The target is the phage gp6-like head-tail connector protein.

Target sequence: MSYTLVEQVKIRLKQFHIEEVEDEVTGEKSDKVVFDEKECNPLIEQLLEQARKEIISRRNYPDTYTQDQIDSDVKNYENIMVNLAVYDRSQAGEAYMASFSENGVSRTWKDRESLFVGVFPFVKAM

Starting binder sequence: HQQRQQYNQQYMQQQMQKFRQPMKQNINNELKELDELYEEMDEEEHHHVSKKSRKRAFKRLRKFVKETLEKQAKALEKQHEQYLKALLQ

Here is the predicted structure of the unmutated complex.
């Protein structure tokens, strides 16, 4: 089973439930992860694209890299993109949800920079 | 020459190990958080689906997350090694 990046963000935010579904052709029943709050998908997509751009900036690709090469390399950082989007979505939720606990906020938002661990820039000759 | 090459190789192995340990801990932490999420959801009263079905779906979800994190960690280790080689030139 493969999940999109939006779906991976929703897994971390508890925005899913489990359903039993029936195949329309065979009548077979199966269990399925169903994602909630679809009206929030455009925001999550925007946060993922922001994270993608931040990673590309930090990678500092040589001018010789084509867009296809950059796109292929960025796939190696998709979990970091998910982590950044989860971080940013939770921060945005806190800003509009005044009842959020002080301890939960502190744990979630301490250090956004640490989420970039593993994003190494290309080294230029000196 | 040979002494410098041996020093560089030892330095790279040390740095790669220092990078590998936090990544392994991060994978374990993320899987632990997912397990805790499942336990929290499983204790909720509004289940429309049998416990067997929920456990099976969660097991597939967990497998996906674990495999994805391990694949990404391998890619980052490769990038880290390439970065270190570039620095030591």
């Amino acid at each position: 089973m493969s999940y999109t990046l939006v779906e991976q963000v929703k897994i971390r935010l508890k925005q899913f439930h489990i359903e039993e579904v029936e195949d329309e052709v065979t009548g077979e029943k199966s269990d399925k992860v169903v994602f909630d709050e679809k009206e929030c998908n455009p925001l999550i997509e925007q946060l993922l694209e922001q994270a993608r751009k931040e990673i590309i900036s930090r990678r500092n690709y040589p001018d010789t890299y084509t867009q296809d090469q950059i796109d292929s390399d960025v796939k190696n950082y998709e979990n970091i993109m998910v982590n950044l989007a989860v971080y940013d979505r939770s921060q945005a939720g806190e800003a509009y949800m005044a009842s959020f606990s002080e301890n939960g906020v502190s744990r979630t938002w301490k250090d956004r920079e640490s989420l970039f661990v593993g994003v190494f820039p290309f080294v230029k000759a000196m | 020459h040979q002494q410098r090459q041996q020093y560089n190789q030892q330095y790279m192995q040390q740095q790669m190990q220092k990078f590998r340990q936090p990544m392994k801990q991060n994978i374990n932490n993320e899987l632990k958080e997912l397990d805790e999420l499942y336990e929290e959801m499983d204790e909720e009263e509004h289940h429309h689906v049998s416990k067997k079905s929920r456990k099976r779906a969660f097991k597939r979800l967990r497998k996906f997350v674990k495999e994805t994190l391990e694949k990404q960690a391998k890619a980052l280790e490769k990038q880290h090694e390439q970065y270190l080689k570039a620095l030591l030139q």

All structures and substitution effects described here are computed predictions rather than measurements.

## Variant 1: K32D/F64S/Y83Q

Our model estimates that K32D/F64S/Y83Q greatly diminishes binding relative to the starting design, which remains the template. In that design, binder F64 rests against target S2, Y3 and Q8, and binder Y83 against target F120, P121 and V123, while binder K32 has no lasting contact. The variant cannot be placed reliably. Losing two aromatic rings from the second helix is the likely cause, though the substitutions cannot be separated.

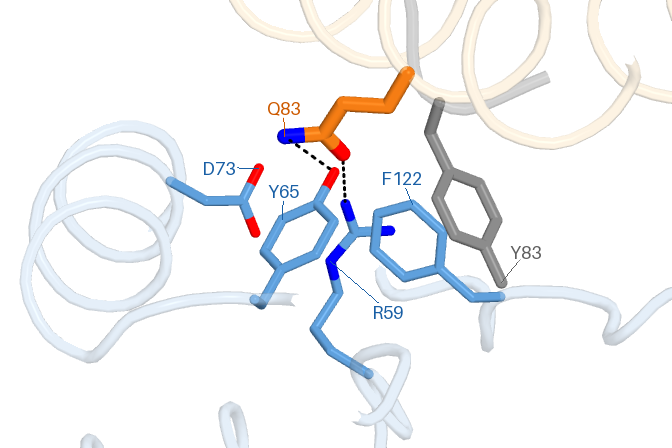
Y83Q is shown with the old binder laid onto the new pose, the old side chain in gray, the new in orange, and target R59, Y65, D73 and F122 in blue. These views use one predicted model apiece and draw its polar contacts as dashes; some don't hold up in repeat predictions, and the text doesn't count them.

## Variant 2: R60K/L61Y

Against the template, R60K/L61Y is predicted to give a poorer binder. Binder R60 holds target D31 by a salt bridge and a backbone hydrogen bond, and lysine keeps neither. Tyrosine at binder position 61 still meets target Y3 and I11 but loses F16. The site may prefer arginine's broad hydrogen-bonding group, leucine's compact shape, or both.

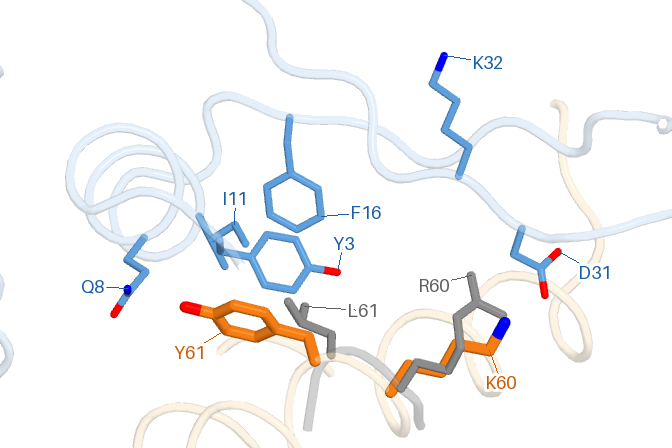
R60K/L61Y is shown with target Y3, Q8, I11, F16, D31 and K32.

## Variant 3: H48Y/L76Q

If tested, H48Y/L76Q should come out ahead, and it becomes the template. Binder L76 lies against target Y77 and G118. Glutamine gives up G118 but keeps Y77 and adds hydrogen bonds to target N79 and the N76 backbone. Binder Q72 loses its bonds to those same partners and now touches target E78. Binder position 48 has no stable contact before or after, so Q76 is the likelier contributor, although it is not tested alone.

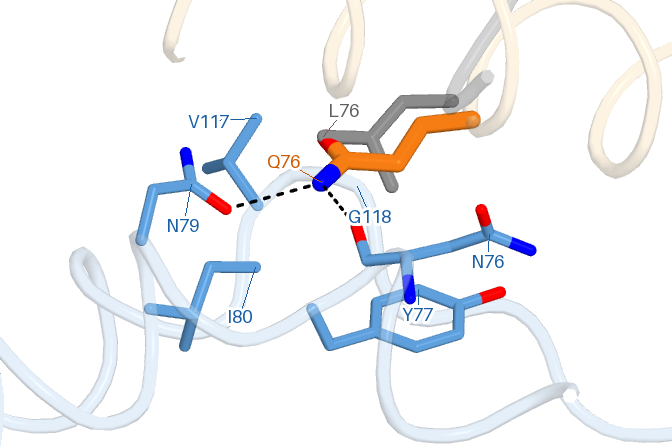
L76Q is shown with target N76, Y77, N79, I80, V117 and G118.

## Variant 4: R56K/Q76L/Y83Q

Modeled here is R56K/Q76L/Y83Q, which appears to impair binding severely. No dependable complex emerges. The substitutions alter the binder arginine that pairs with target D31, remove the newly acquired hydrogen-bonding glutamine, and take away the ring covering target F120, P121 and V123. Y83Q is shared with variant 1, which makes it a suspect.

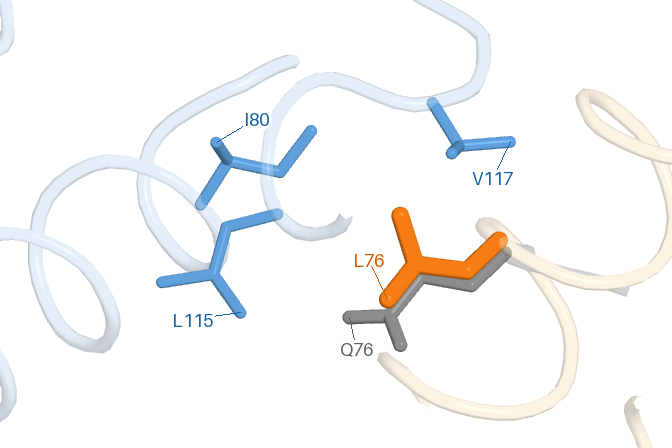
Q76L is shown with target I80, L115 and V117, with the old binder laid onto the new pose.

## Variant 5: L37N

The prediction for L37N suggests poorer binding. On the binder's first helix, both leucine and asparagine touch target K14, and binder M41 now reaches that lysine too. The contacts do not explain the decline, and the template keeps its leucine.

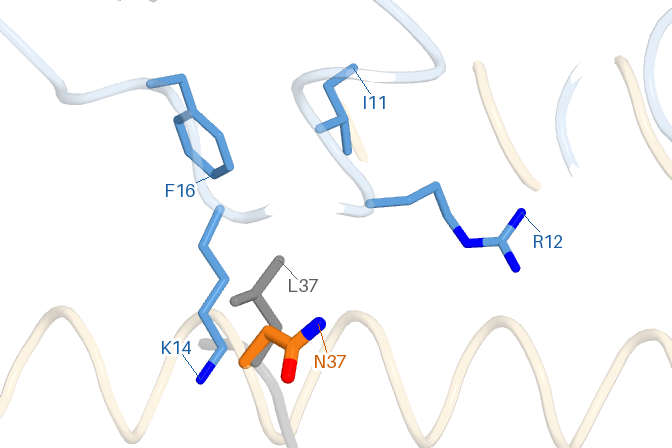
L37N is shown with target I11, R12, K14 and F16.

## Variant 6: Q25N/R56K

Our model estimates that Q25N/R56K diminishes binding. Binder position 25 has no regular partner in either form. At binder position 56, a salt bridge to target D31 dwindles to a glancing contact, and nearby binder R60 loses its salt bridge as well. Positive charge alone seems insufficient to hold this aspartate.

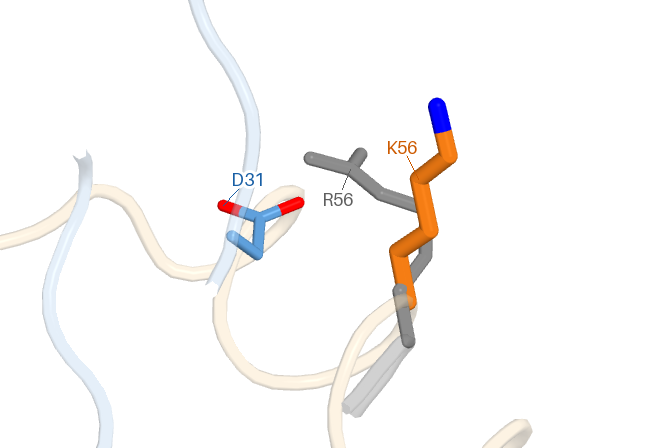
R56K is shown with target D31.

## Variant 7: E40A

Against the template, E40A is predicted to leave binding essentially unchanged. Alanine removes the first helix's salt bridge to target K14, while binder E30 gains packing against target R12. The bridge appears dispensable, perhaps because pairing these charges scarcely repays the cost of taking them from water. The template retains E40.

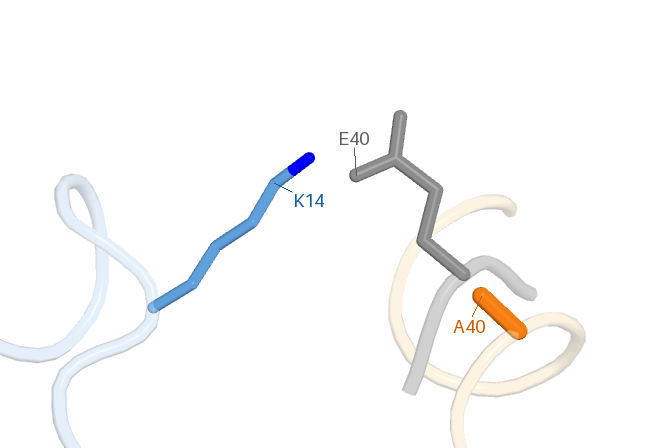
E40A is shown with target K14.

## Variant 8: M23E/R60Y/F64K

If tested, M23E/R60Y/F64K should fall far behind the template. Its placement is uncertain, so only the old contacts offer clues. Binder M23 merely grazes target V117, whereas binder R60 pairs with target D31 and binder F64 covers target S2, Y3 and Q8. Removing that charge pair and replacing a packing ring with lysine could each be costly.

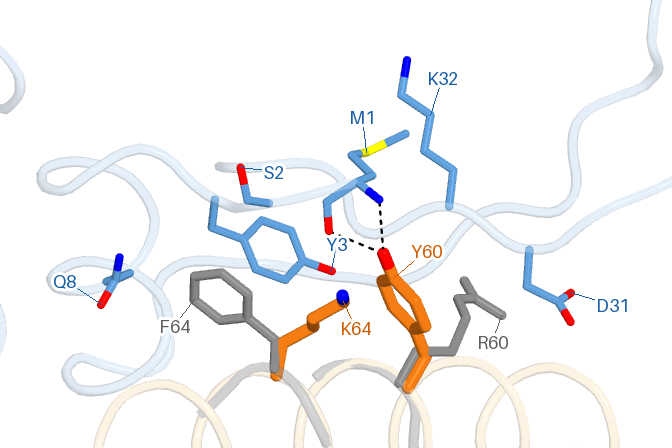
R60Y/F64K is shown with target M1, S2, Y3, Q8, D31 and K32.

## Variant 9: E30L/F64R

As modeled, E30L/F64R appears to impair binding. On the first helix, binder E30 forms a salt bridge with target R12 and a hydrogen bond with target N83, whereas leucine only leans against R12. Arginine at binder position 64 keeps target Y3 but loses S2 and Q8. Both sites shed interactions, so either could account for the decline.

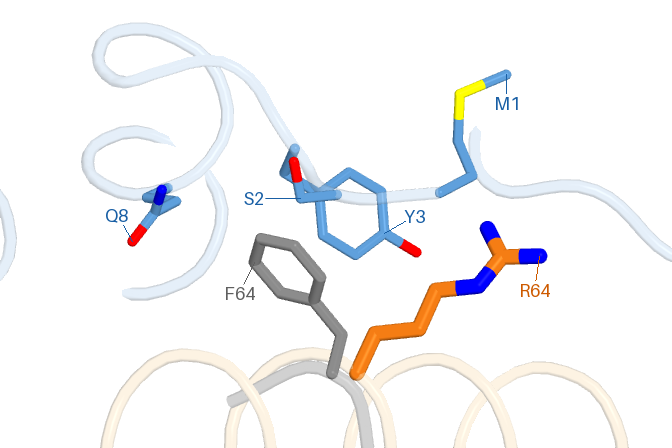
F64R is shown with target M1, S2, Y3 and Q8.

## Variant 10: F19D/L69V/Q76V

The prediction for F19D/L69V/Q76V suggests about the same binding, and the template stays. Binder F19 covers target V117, G118 and F120, while aspartate only brushes F120. Binder V69 scarcely reaches target N79, and binder V76 sits against target Y77 and G118 without glutamine's hydrogen bonds. Gains elsewhere may compensate: binder P22 and M23 settle against target V117, and binder E30 bonds to target N79, though it loses its bridge to R12.

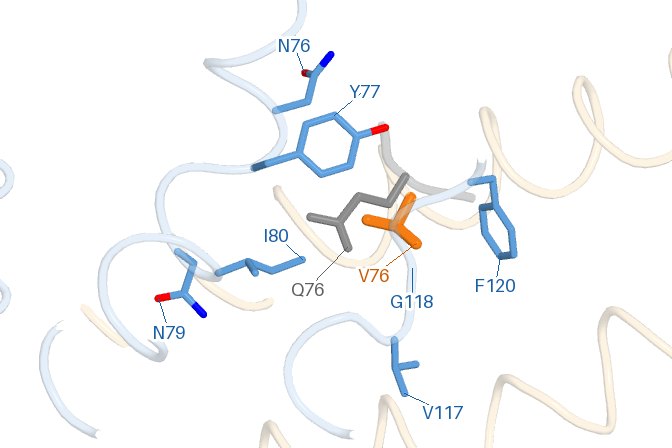
Q76V is shown with target N76, Y77, N79, I80, V117, G118 and F120.

## Variant 11: E40W/S53N/Y83L

Our model estimates that E40W/S53N/Y83L sharply diminishes binding, and it finds no trustworthy arrangement for the complex. Binder E40 tolerates alanine, but tryptophan is much bulkier. Asparagine may disturb the hydrogen bond from binder S53 to target E20, and leucine may be a poor substitute for tyrosine over target F120, P121 and V123. These possibilities cannot be told apart.

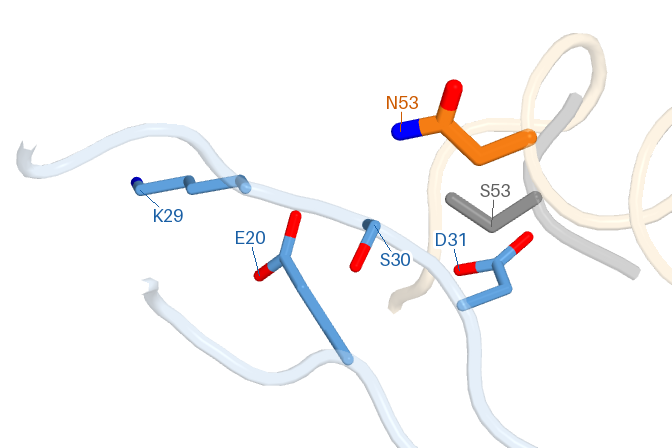
S53N is shown with target E20, K29, S30 and D31.

## Variant 12: E30Q

Against the template, E30Q is predicted to give a better binder, and it is carried forward. Glutamine replaces the salt bridge to target R12 with a hydrogen bond and keeps the bond to target N83. Binder E44 also gains a salt bridge to target K14. A neutral amide may satisfy the same partners while being cheaper to bury than a carboxylate.

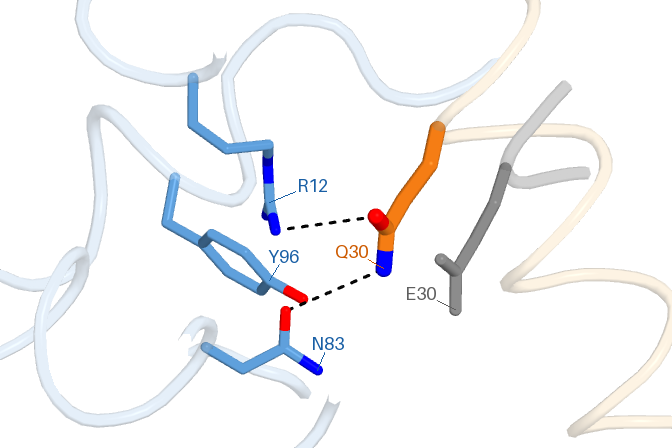
E30Q is shown with target R12, N83 and Y96.

## Variant 13: N29L/F64L

If tested, N29L/F64L should come out far behind the template. Binder N29 has almost no contact to lose. Leucine at binder position 64 touches target M1 and Y3 instead of S2, Y3 and Q8. Hydrogen bonds also vanish from binder Q30 to target N83 and from binder S50 and S53 to target E20. The phenylalanine ring may help seat the whole binder, although a contribution from N29L cannot be excluded.

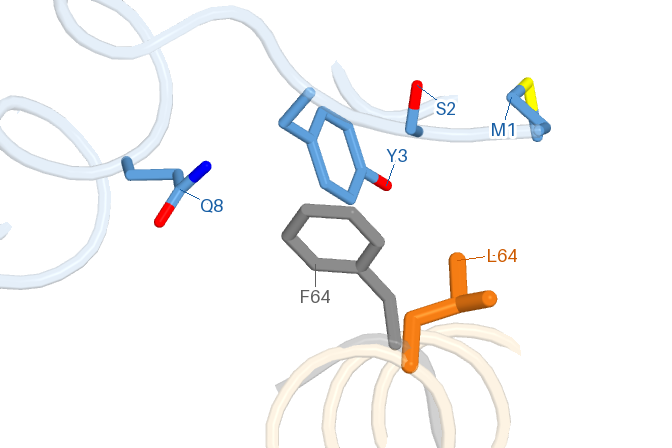
F64L is shown with target M1, S2, Y3 and Q8.

## Variant 14: Q25F/E44I/R56M

Modeled here is Q25F/E44I/R56M, which appears to weaken binding drastically, leaving no convincing bound structure. Nonpolar side chains cannot reproduce the salt bridges from binder E44 to target K14 and from binder R56 to target D31. Those losses are a plausible cause, since binder Q25 has no persistent target contact.

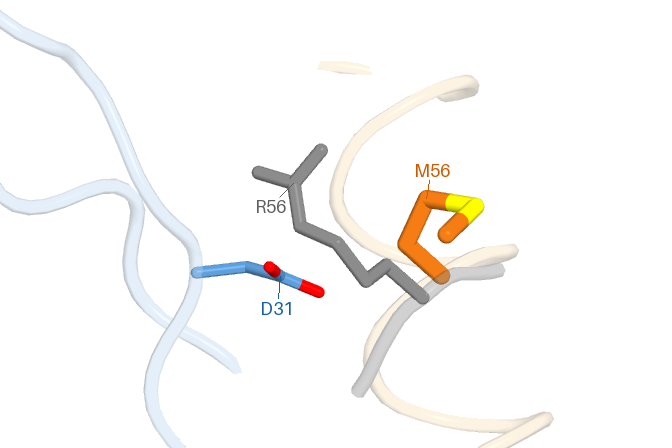
R56M is shown with target D31.

## Variant 15: L37E/L61Y/Q72T

The prediction for L37E/L61Y/Q72T suggests much poorer binding, with the binder's position unresolved. Binder L37 and L61 both touch target F16 in the template, and a charge or a larger polar ring may suit that nonpolar surface badly. Threonine may also be too short to match the reach of binder Q72 to target N76, E78 and N79.

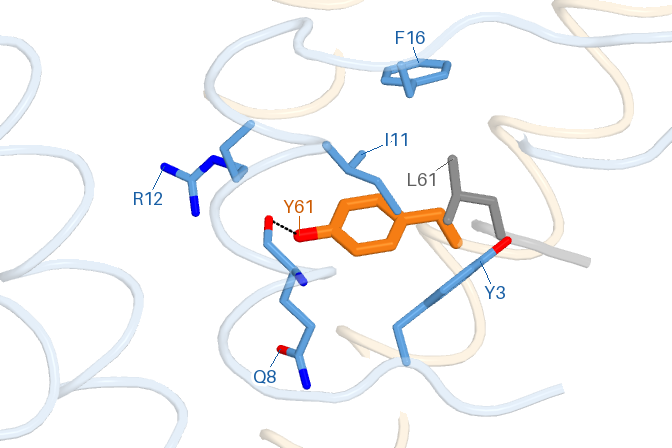
L61Y is shown with target Y3, Q8, I11, R12 and F16.

## Variant 16: L37N/L69N

Our model estimates that L37N/L69N boosts binding, making this the template. Asparagine at binder position 69 turns a marginal contact with target N79 into a hydrogen bond. Nearby, binder Q72 gains a bond to the target E78 backbone, and binder Q76 meets target G118. Binder N37 keeps target K14 but loses F16, and binder E44 loses its bridge to K14. Because L37N alone is unfavorable in variant 5, L69N probably supplies the gain, though the template has since acquired E30Q.

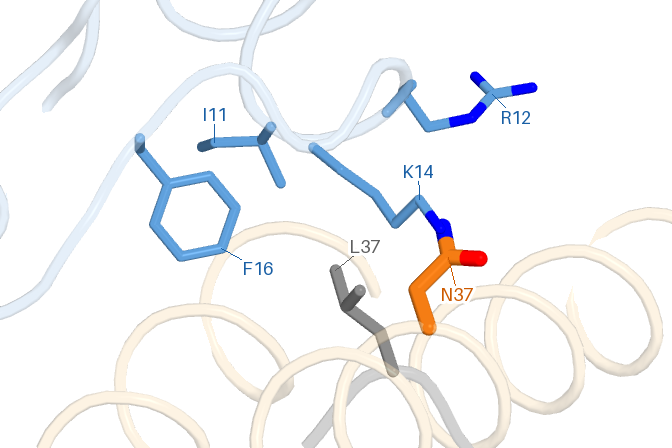
L37N is shown with target I11, R12, K14 and F16.

## Variant 17: V49A/Q72N/H80F

Against the template, V49A/Q72N/H80F is predicted to give a better binder, and all three substitutions are kept. The shorter amide at binder position 72 bonds to the backbone of target K75, N76 and N79 instead of E78 and N79, while binder N69 loses its bond to N79. Binder F80 offers target F120 a less polar ring than histidine.

In the binder's loop, A49 retains target I18, E19 and E20. Its smaller size may let the loop approach the target strand, since binder Y48 now lies against target H17 and E19 and forms a backbone-to-backbone hydrogen bond with E20. Any of these changes could contribute.

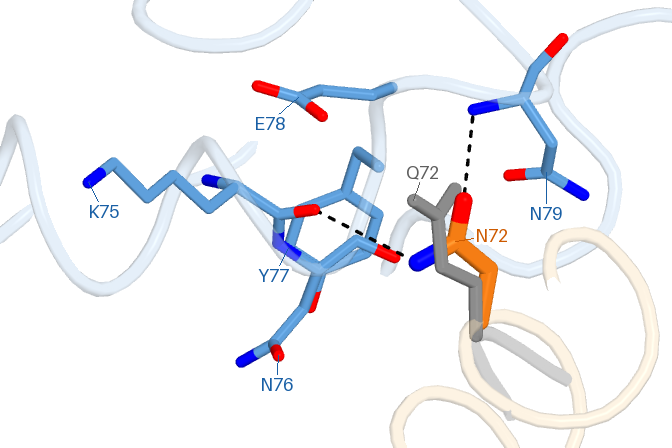
Q72N is shown with target K75, N76, Y77, E78 and N79.

## Variant 18: S53K/R54M/Q79Y

If tested, S53K/R54M/Q79Y should come out behind the template. Binder K53 replaces a hydrogen bond to target E20 with a salt bridge, and binder Y79 trades target R59 for bonds to D73 and N76. However, binder M54 hardly reaches target I18, and binder M41, A49 and A57 lose contact with target K14, I18 and D31, respectively. The larger lysine and tyrosine may make their new bonds at the expense of close packing elsewhere.

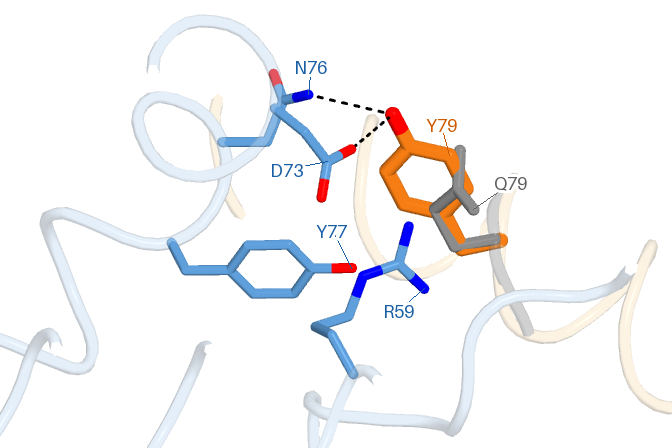
Q79Y is shown with target R59, D73, N76 and Y77.

## Variant 19: Q89I

As modeled, Q89I appears to leave binding unaffected. Neither side chain at the binder's C terminus engages the target consistently, and the template keeps glutamine.

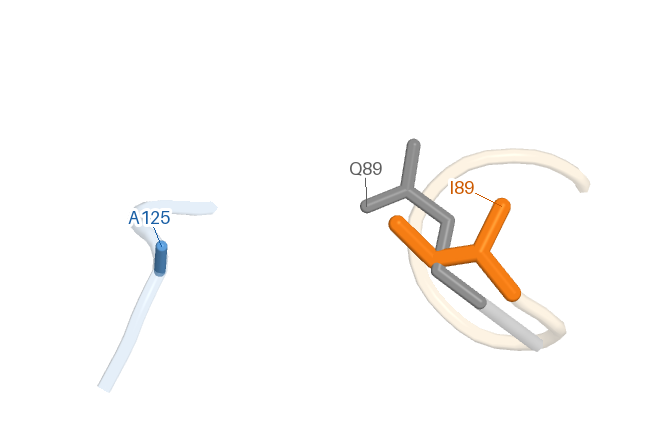
Q89I is shown with target A125.

## The resulting design

The best design is variant 17, which carries E30Q/L37N/H48Y/V49A/L69N/Q72N/L76Q/H80F. It is predicted to bind far better than the starting design, and its interface is modeled with confidence.

Final binder sequence: HQQRQQYNQQYMQQQMQKFRQPMKQNINNQLKELDENYEEMDEEEHHYASKKSRKRAFKRLRKFVKETNEKNAKAQEKQFEQYLKALLQ

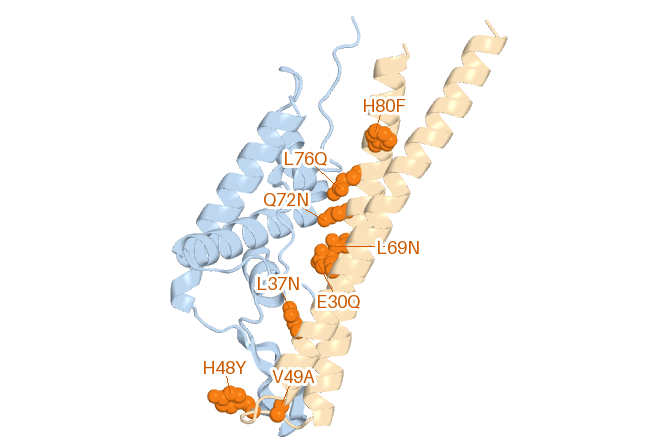
The final complex is shown with the target in pale blue, the binder in pale orange, and side chains that differ from the start as orange spheres.

The predictions favor nonpolar anchors at two sites along the binder's second helix. Binder L61 and F64 cover the surface around target Y3, Q8, I11 and F16. Binder F80 and Y83 meet target F120, with Y83 extending over P121 and V123. Binder R56 and R60 add a pair of arginines against target D31. Every variant that replaces binder R56, R60, L61, F64 or Y83 ranks lower, even with conservative choices. None is changed alone, but the cautious course is to keep them all.

Around target K75 to N79, the predictions favor neutral amides that can bond to the backbone, as binder N72 and Q76 do, although valine at 76 is tolerated in one combination. Asparagine at binder position 69 also accompanies a gain. Opposite target R12, glutamine at binder position 30 is preferred to glutamate, the only improvement isolated to one substitution. Along the target strand from H17 to E20, the favored binder has an aromatic Y48 beside a small A49, with S53 bonding to E20.

Binder positions 40 and 89 appear more permissive, and 19 may be too. The predictions argue against swapping the paired arginines for lysine, removing the rings at binder positions 64 and 83, placing tyrosine at 61, or gaining polar bonds with bulky side chains that cost packing elsewhere.